The target was a TetR family transcriptional regulator from Actinomyces, or possibly one domain of it. Its binding site spanned arginine-rich helical surfaces and adjoining loops, with acidic residues interspersed. The binder was an antibody Fv.

Target sequence: MERDEIIESIVSEYDLEAGFIGQLRMRRFDRAGARRISDAIRRISPEGDVFDIRMARHLYAIPILAYWQRERLPSGEQCDLDEFVDRLFEVCVHALGAP

Starting Fv: VH: EVKLHQSGAELVNPGASVKISCKAPGYTSKDHWMEWVKQRPGHGLEWIGEIHTGDSYTNYNEKFKDKATFTADTSSNTAYMQLSSLTSDDSAVYYCAKDNLKYWGQGTTVTVSS VL: DIELTQSPSSMYASLGERVTITCKASQDVSDYLNWFQQKPGKSPKTLIYHANNLLDGVPSRFSGSGSGQDYSLIISSLEFEDMGIYYCLQSKYSPVTFGGGTKLELK

The predicted pose of the binder on its target:
């Protein structure tokens, strides 16, 4: 299913070596990973009032986990992280609607 | 094969602005990233930034934040870059590129007269 | 910014010769590396994307190899039409950056 493929793509981003979250813990802002995450989230299409709880957990966890790493990044990449978090909000609004 | 079509060459005065267009083929997704690149002799190639044509979200290279402004028209599958406050340093060939810099436009030459 | 160092900066090679051009990144770019060719007065033409994927329509004599920080573009048997300047670019880290180019000329 496309939803399962999106979730698997996002789960891979927690990998300590290859994933976007893992790269943040190594003090590197992975532009390619940031794009993979935001593009994946933009593809989400909820079915009526039903939403997959696994996806919901990732949607709130990713920005929190990313933001916790902000102060450890080089100053130039702190701005990149801020842009990523802003992008995440926009793609979530696109996929799910405004709160 | 994706063919990106850019607007034609521009000869402009210092201090003016110019707007370059880049149209992707109608059969391509209207929900994609378009990237912009500057090339001049002696300075190599420089990435200016990118815009998502589906929602107009932008990322700029810090070097170009005060020089370039991106816009997009999703219905026509066209991205735009405006360069402001032109100087001789802005004279260059400008390219658009798509799909993580896989497909390139033909280039738009901007010449700022002195 | 990630620096990409291409070697050599220029070279002469004979028709039919195997040509290797290298690109060294200042950090691991995880195969987010493209190779493109540019002929005088022409736009860039991508040859290889994501380190080793040949773009459709590009002759099979072109190939890419490498990983991490060290990448190579290989032309197995040089043809007259292969003259031009070859560049690498990395897209893993912002800003996207480019190598200085390798000018390939016939001997």
């Amino acid at each position: 299913m496309e939803r399962d493929e999106i979730i698997e793509s996002i789960v891979s981003e927690y990998d300590l070596e290859a994933g976007f979250i893992g790269q943040l813990r190594m003090r590197r802002f992975d532009r390619a990973g940031a794009r993979r995450i935001s593009d994946a989230i933009r593809r989400i299409s909820p079915e009526g009032d039903v939403f997959d709880i696994r996806m919901a957990r990732h949607l709130y966890a990713i920005p929190i986990l990313a933001y916790w790493q902000r102060e450890r990044l080089p100053s130039g990449e702190q701005c990149d992280l801020d842009e990523f978090v802003d992008r995440l909000f926009e793609v979530c609004v696109h996929a799910l609607g405004a709160p | 094969e994706v063919k990106l079509h850019q607007s034609g060459a521009e000869l402009v005065n210092p201090g003016a602005s110019v707007k370059i267009s880049c149209k992707a083929p109608g059969y391509t997704s209207k929900d994609h990233w378009m990237e912009w690149v500057k090339q001049r002799p002696g300075h190599g190639l420089e990435w200016i930034g990118e815009i998502h044509t589906g929602d107009s979200y932008t990322n700029y290279n810090e070097k170009f934040k005060d020089k370039a402004t991106f816009t997009a028209d999703t219905s026509s599958n066209t991205a735009y870059m405006q360069l402001s406050s032109l100087t001789s340093d802005d004279s260059a060939v400008y390219y658009c590129a798509k799909d993580n810099l896989k497909y390139w436009g033909q280039g738009t030459t901007v010449t700022v007269s002195s | 910014d990630i620096e990409l160092t291409q070697s050599p900066s220029s070279m002469y090679a004979s028709l039919g010769e195997r040509v290797t051009i290298t690109c060294k990144a200042s950090q691991d770019v995880s195969d987010y590396l493209n190779w493109f060719q540019q002929k005088p007065g022409k736009s860039p033409k991508t040859l290889i994307y994501h380190a080793n994927n040949l773009l459709d329509g590009v002759p099979s004599r072109f190939s890419g190899s490498g990983s991490g920080q060290d990448y190579s573009l290989i032309i197995s048997s040089l043809e007259f039409e292969d003259m031009g300047i070859y560049y690498c670019l990395q897209s893993k880290y912002s800003p996207v950056t480019f190598g200085g180019g390798t000018k390939l000329e016939l001997k």

All structures, and all gains or losses in binding, were computed rather than measured. The prefixes H: and L: mark the binder's heavy and light chains, numbered sequentially along each, and unprefixed residues belong to the target. Each variant was compared with the parent, the best design up to that point.

## Variant 1

The combination of H:Asp31Ser, H:Asn59Tyr, L:Tyr32His and L:Ser94Glu scored far below the parent, here the starting Fv, and gave no reliable model of the complex. In the parent, H:Asp31 formed a salt bridge with Arg42, L:Tyr32 lay against Ala32 and hydrogen-bonded to Arg36, and L:Ser94 rested against Arg31. H:Asn59 only grazed Glu83. Several contacts were disturbed at once, so no single mutation could be blamed.

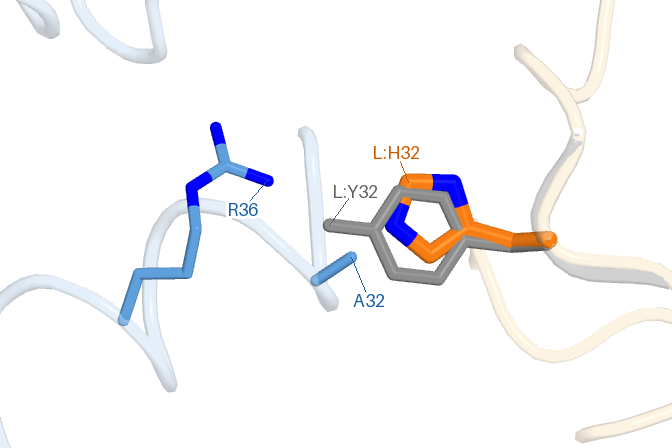
L:Tyr32His laid onto the parent's pose near Ala32 and Arg36, with the old side chain gray, the new one orange and target residues blue. Only one of the repeated predictions is pictured each time, with dashes for its possible hydrogen bonds; the description keeps to bonds found in a majority of the models.

## Variant 2

L:Ser91Pro, in CDR-L3, was predicted to be very harmful. The serine had hydrogen-bonded to Arg31 through its backbone, and the proline variant could not be placed with confidence. Proline restricts the main chain and lacks an amide hydrogen, so it may have disrupted the loop geometry behind that bond.

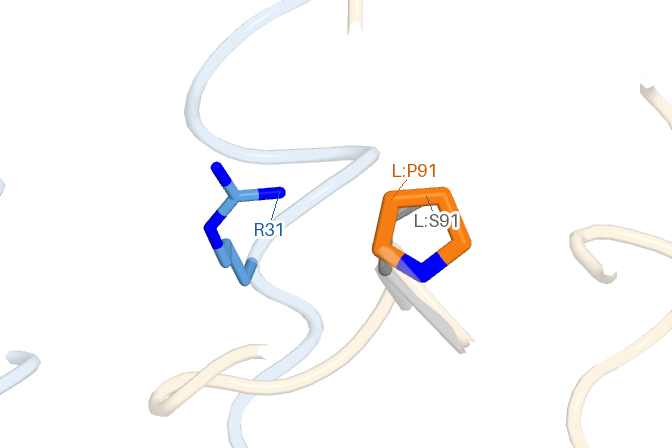
L:Ser91Pro laid onto the parent's pose beside Arg31.

## Variant 3

H:Asn100Asp, in CDR-H3, came out ahead in the prediction. The asparagine had only brushed Arg31 and Arg35, whereas aspartate formed salt bridges with both. Adding a negative charge without changing size probably suited these arginines, which already paired with H:Glu35 and H:Glu50. Although H:Tyr57 lost its contact with Glu90, this variant became the parent.

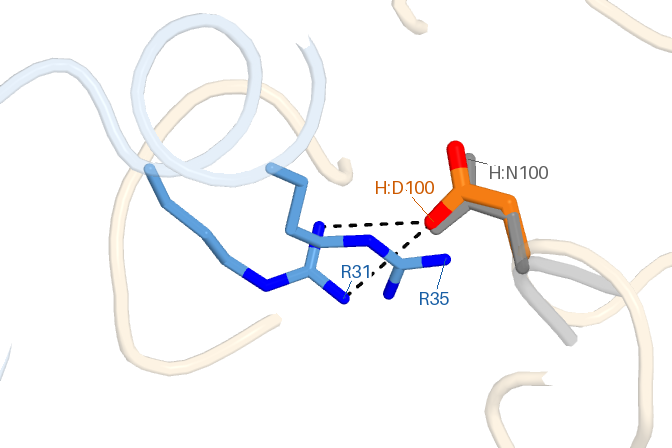
H:Asn100Asp with Arg31 and Arg35.

## Variant 4

With H:Tyr57Trp, H:Thr58Gln, L:Ser91Tyr and L:Tyr93Ala, the Fv was expected to be a weaker binder. The tryptophan extended the tyrosine's contact with Arg87 to Ser38, Phe84, Leu88 and Val91. Position H:58 stayed peripheral, and L:Tyr91 kept the backbone bond to Arg31. However, L:Ala93 gave up the tyrosine's hydrogen bond to Gln23 and its close fit against Arg28, Phe29 and Asp30. That loss may have outweighed the tryptophan's added surface, though the mutations were not separated.

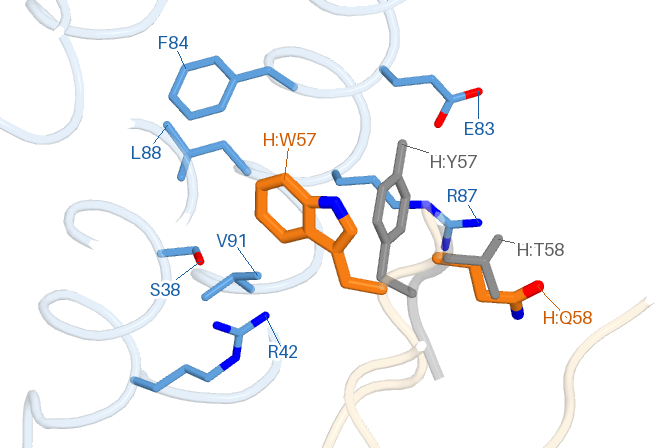
H:Tyr57Trp and H:Thr58Gln with Ser38, Glu83, Phe84, Arg87, Leu88 and Val91.

## Variant 5

L:Tyr32Ala, in CDR-L1, scored below the parent. The tyrosine had covered Ala32 and hydrogen-bonded to Arg36, while alanine made no lasting contact with the target. A methyl group was presumably too short to replace either interaction, and had no polarity to offer the arginine.

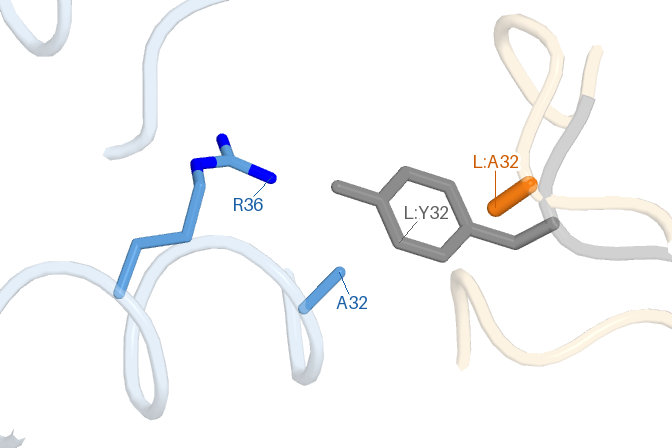
L:Tyr32Ala with Ala32 and Arg36.

## Variant 6

L:Tyr93Glu fell far behind in the prediction, and its placement on the target was uncertain. The CDR-L3 tyrosine had lain along the Arg28–Asp30 loop while bonding to Gln23. Glutamate removed that broad aromatic surface and may also have brought a negative charge too near Asp30. An acid was therefore not automatically favored on this arginine-rich site.

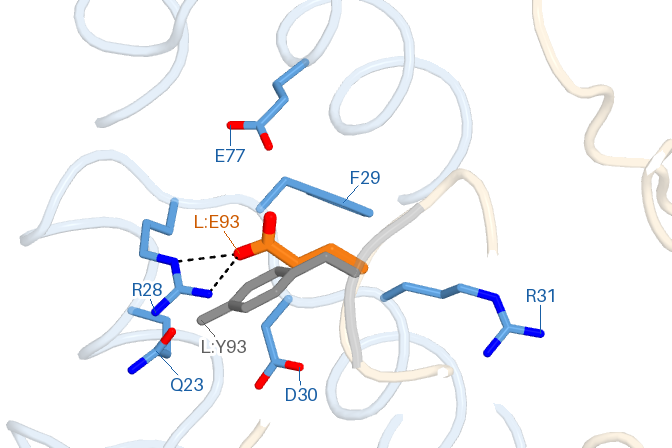
L:Tyr93Glu with Gln23, Arg28, Phe29, Asp30, Arg31 and Glu77.

## Variant 7

Together, H:His32Ser, L:Asn53Lys, L:Leu55Ala and L:Lys92Leu were predicted to be very harmful, leaving no dependable complex. Of the replaced residues, only L:Lys92 had consistently engaged the target, through a salt bridge to Asp30 and backbone hydrogen bonds with Arg31 and Ala32. Leucine cannot pair with a carboxylate, which made it the likeliest cause, although indirect effects of the other mutations remained possible.

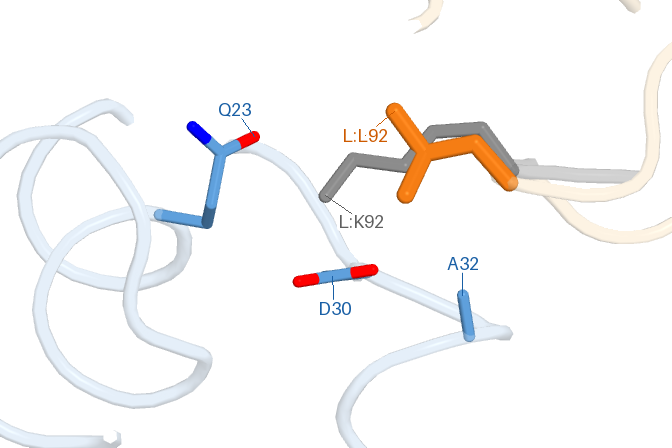
L:Lys92Leu laid onto the parent's pose near Gln23, Asp30 and Ala32.

## Variant 8

L:Tyr32Asp scored about level with the parent and was not retained. Aspartate only skimmed Ala32 and Arg36, losing the tyrosine's close fit and hydrogen bond, so direct contacts did not explain the tolerance. Longer-range attraction to Arg36, unavailable to alanine in variant 5, may have compensated.

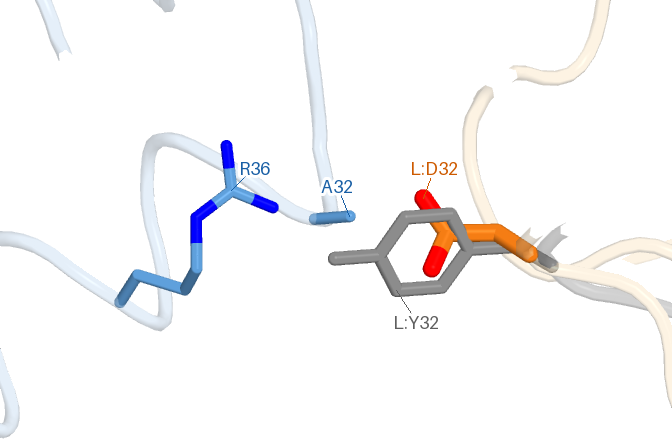
L:Tyr32Asp with Ala32 and Arg36.

## Variant 9

A variant carrying H:Glu50Leu, H:Asp55Ala, H:Tyr57Leu and L:Tyr32Asn was expected to be a much weaker binder. No credible binding geometry emerged. The CDR-H2 mutations removed the acids that had paired with Arg31 and Arg35 (H:Glu50) and with Arg42 (H:Asp55), along with the ring lying against Arg87. The tyrosine facing Arg36 was also gone. Leaving these arginines with fewer partners was a plausible cause, but individual contributions were unresolved.

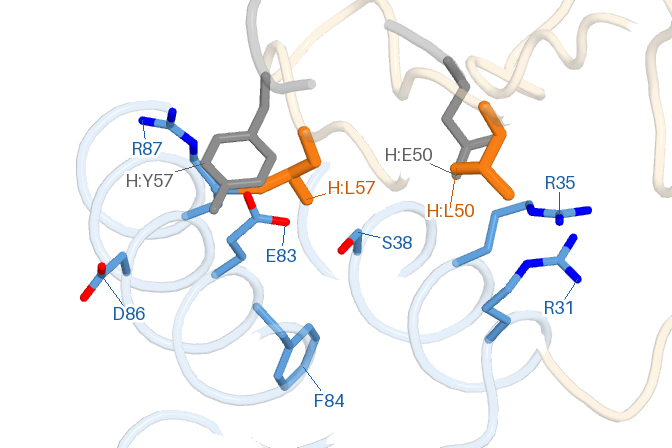
H:Tyr57Leu and H:Glu50Leu with Arg31, Arg35, Glu83, Asp86 and Arg87.

## Variant 10

The set H:His32Pro, L:Asp31Asn, L:Ser91His and L:Lys92Arg scored above the parent. L:Arg92 kept the lysine's salt bridge to Asp30 and its backbone bonds with Arg31 and Ala32, and still lay near the similarly charged Arg36. It also reached Gln23 and hydrogen-bonded to the backbone of Glu17 and Ala18, as a long side chain with several donors can. L:His91 preserved the backbone bond to Arg31, H:Pro32 made slight contact with Asp39, and position L:31 stayed clear of the target.

Elsewhere, H:Asp55 settled against Arg42 and gained a salt bridge to Arg87, and the L:Asp28 backbone bonded to Arg28, while H:Asp100 lost its bridge to Arg31. This variant alone could not apportion the credit, and all four mutations passed into the new parent.

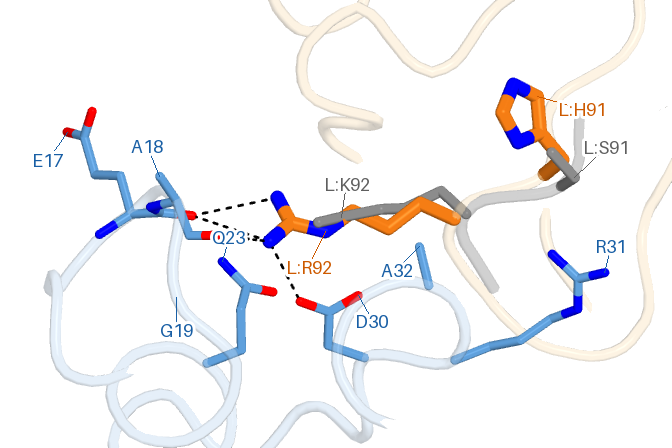
L:Lys92Arg and L:Ser91His with Glu17, Ala18, Gln23, Asp30, Arg31 and Ala32.

## Variant 11

The reversion L:Arg92Lys came out far behind in the prediction. Lysine still paired with Asp30 and kept the backbone bonds with Arg31 and Ala32, but it no longer reached Glu17, Ala18 or Gln23. Hydrogen bonds from L:Asp28 and L:Tyr93 to Arg28 also disappeared, as did the contact of L:Val96 with Arg31. In this background, positive charge alone appeared insufficient, and the guanidinium group probably helped seat the neighboring light-chain residues.

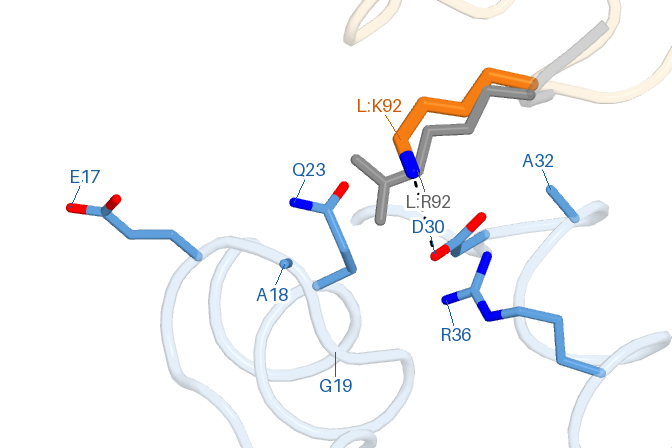
L:Arg92Lys with Glu17, Ala18, Gln23, Asp30, Ala32 and Arg36.

## Variant 12

H:Gly54Asp, in CDR-H2, was predicted to be helpful and was carried forward. Both glycine and aspartate lay at the fringe of Arg42, and no new bond appeared, so the contacts left the gain unexplained. Extra negative charge near that arginine, or a less flexible loop, may have contributed.

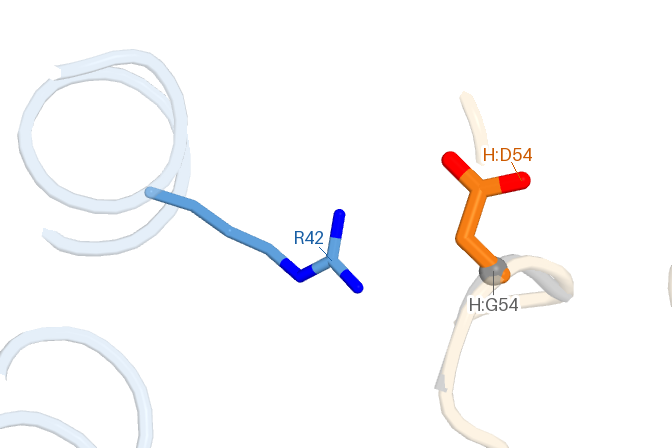
H:Gly54Asp beside Arg42.

## Variant 13

Combining H:His52Tyr with the reversions H:Asp54Gly, L:His91Ser and L:Arg92Lys gave a design that scored far below the parent. H:Tyr52 remained against Arg42 and hydrogen-bonded to it, but lost the histidine's bond to Asp39. H:Gly54 made no persistent contact, L:Ser91 kept its backbone bond, and L:Lys92 again fell short of Glu17, Ala18 and Gln23.

H:Asp31 and H:Asp100 both lost their salt bridges to Arg35, the latter switching to Arg31. Given variants 11 and 12, the reversions at L:92 and H:54 could account for the decline, leaving the effect of H:Tyr52 unknown.

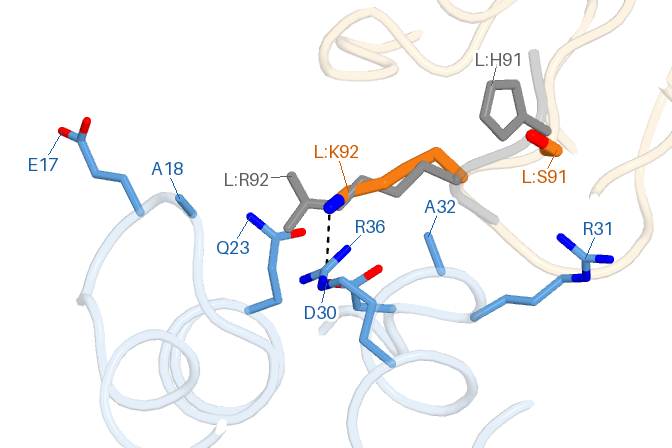
L:Arg92Lys and L:His91Ser with Glu17, Ala18, Gln23, Asp30, Arg31 and Ala32.

## Variant 14

H:Asp31Asn, H:Tyr57Gly, H:Asp100Thr and L:Ser94Ile were jointly predicted to be very harmful, and the complex could not be modelled reliably. Both aspartates had paired with Arg35 in the parent, although H:Asp31 also sat near the acidic Asp39. H:Tyr57 had rested on Arg87 and bonded to the Glu83 backbone, which glycine could not reproduce, and isoleucine added bulk where L:Ser94 met Arg31. Any of these changes could have contributed.

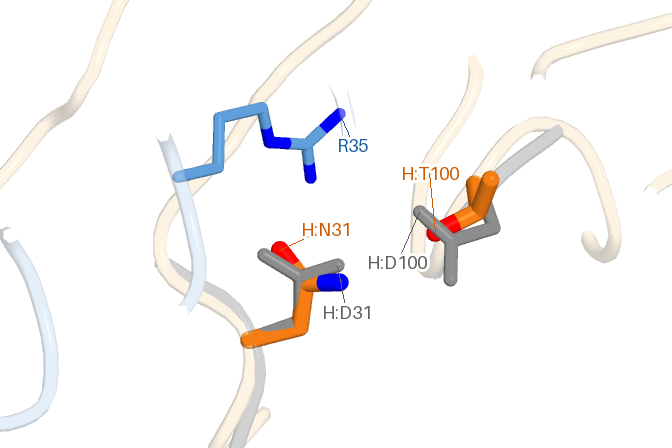
H:Asp31Asn and H:Asp100Thr laid onto the parent's pose near Arg35.

## Variant 15

With L:Arg92His, the Fv was expected to be a much weaker binder, and its position on the target was poorly defined. Histidine is shorter than arginine and mostly neutral, so it probably could neither sustain the salt bridge to Asp30 nor reach the backbone of Glu17 and Ala18.

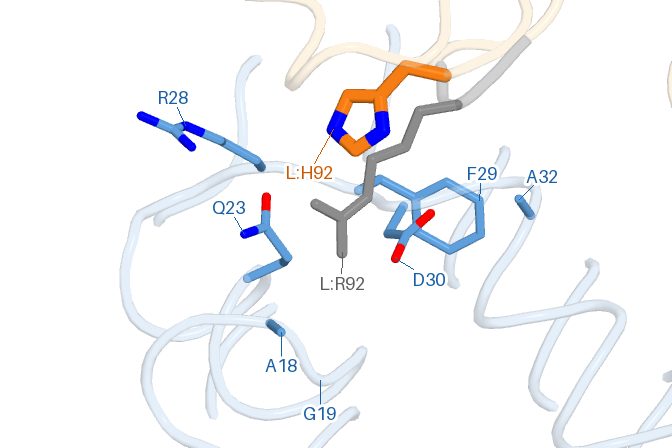
L:Arg92His with Ala18, Gln23, Arg28, Phe29, Asp30 and Ala32.

## Variant 16

L:Arg92Val scored far below the parent and yielded no trustworthy complex. The short, nonpolar valine had neither a charge for Asp30 nor side-chain donors for Glu17 and Ala18. Together with the lysine and histidine variants, this suggested that the position needed arginine's combination of length, charge and hydrogen bonding.

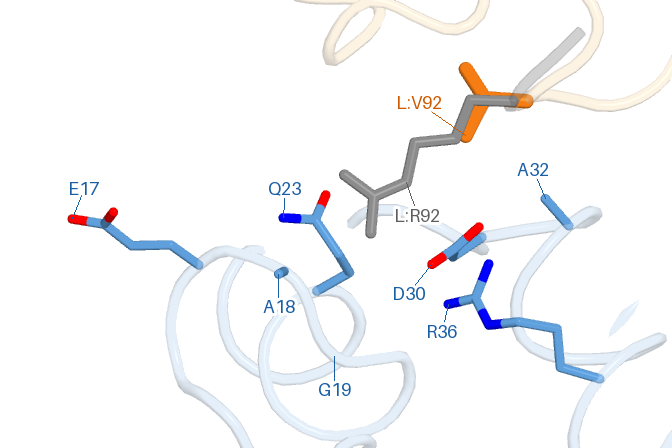
L:Arg92Val with Glu17, Ala18, Gln23, Asp30, Ala32 and Arg36.

## Variant 17

H:Glu50Tyr came out far behind in the prediction, with no well-defined binding mode. The glutamate had formed salt bridges with Arg31 and Arg35. Tyrosine removed the charge and probably crowded these arginines, consistent with the poor result of variant 9, which also lacked this acid.

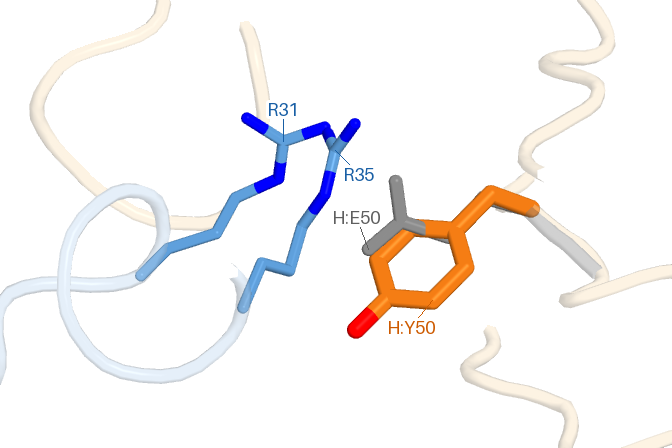
H:Glu50Tyr laid onto the parent's pose near Arg31 and Arg35.

## Final design and target preferences

Variant 12 was the best design overall. It scored far above the starting Fv, had a confidently modelled interface, and carried H:His32Pro, H:Gly54Asp, H:Asn100Asp, L:Asp31Asn, L:Ser91His and L:Lys92Arg.

Final Fv: VH: EVKLHQSGAELVNPGASVKISCKAPGYTSKDPWMEWVKQRPGHGLEWIGEIHTDDSYTNYNEKFKDKATFTADTSSNTAYMQLSSLTSDDSAVYYCAKDDLKYWGQGTTVTVSS VL: DIELTQSPSSMYASLGERVTITCKASQDVSNYLNWFQQKPGKSPKTLIYHANNLLDGVPSRFSGSGSGQDYSLIISSLEFEDMGIYYCLQHRYSPVTFGGGTKLELK

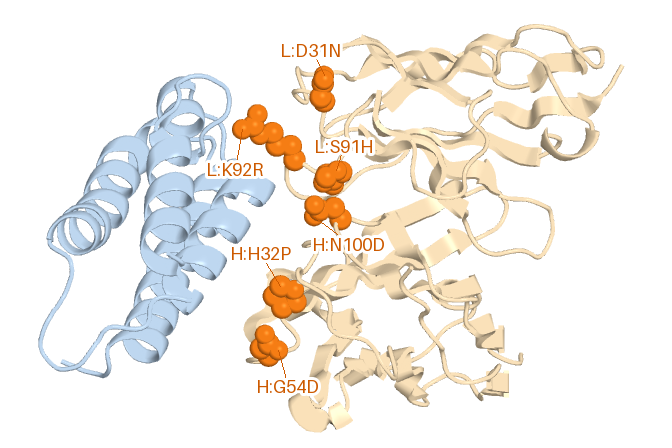
The final complex, with the target pale blue, the binder pale orange and side chains that differ from the start as orange spheres.

The predictions favored an acidic heavy-chain surface facing the target's helical arginines. H:Glu35 and H:Glu50 paired with Arg31 and Arg35, H:Asp31 and H:Asp100 with Arg35, and H:Asp55 with Arg42 and Arg87, with H:Asp54 nearby. Single mutations supported the acids at H:50, H:54 and H:100. H:Trp33 and H:His52 bonded to Asp39 and H:Tyr57 lay against Arg87, although none was tested alone.

On the light chain, the predictions favored arginine at L:92 to join Asp30 with the Glu17–Ala18 backbone, tyrosine at L:93 to cover the Arg28–Asp30 loop, and tyrosine or aspartate at L:32 facing Arg36. They argued against proline at L:91, glutamate at L:93, alanine at L:32, any of the tested replacements for L:Arg92, and removal of the acids around Arg31 and Arg35.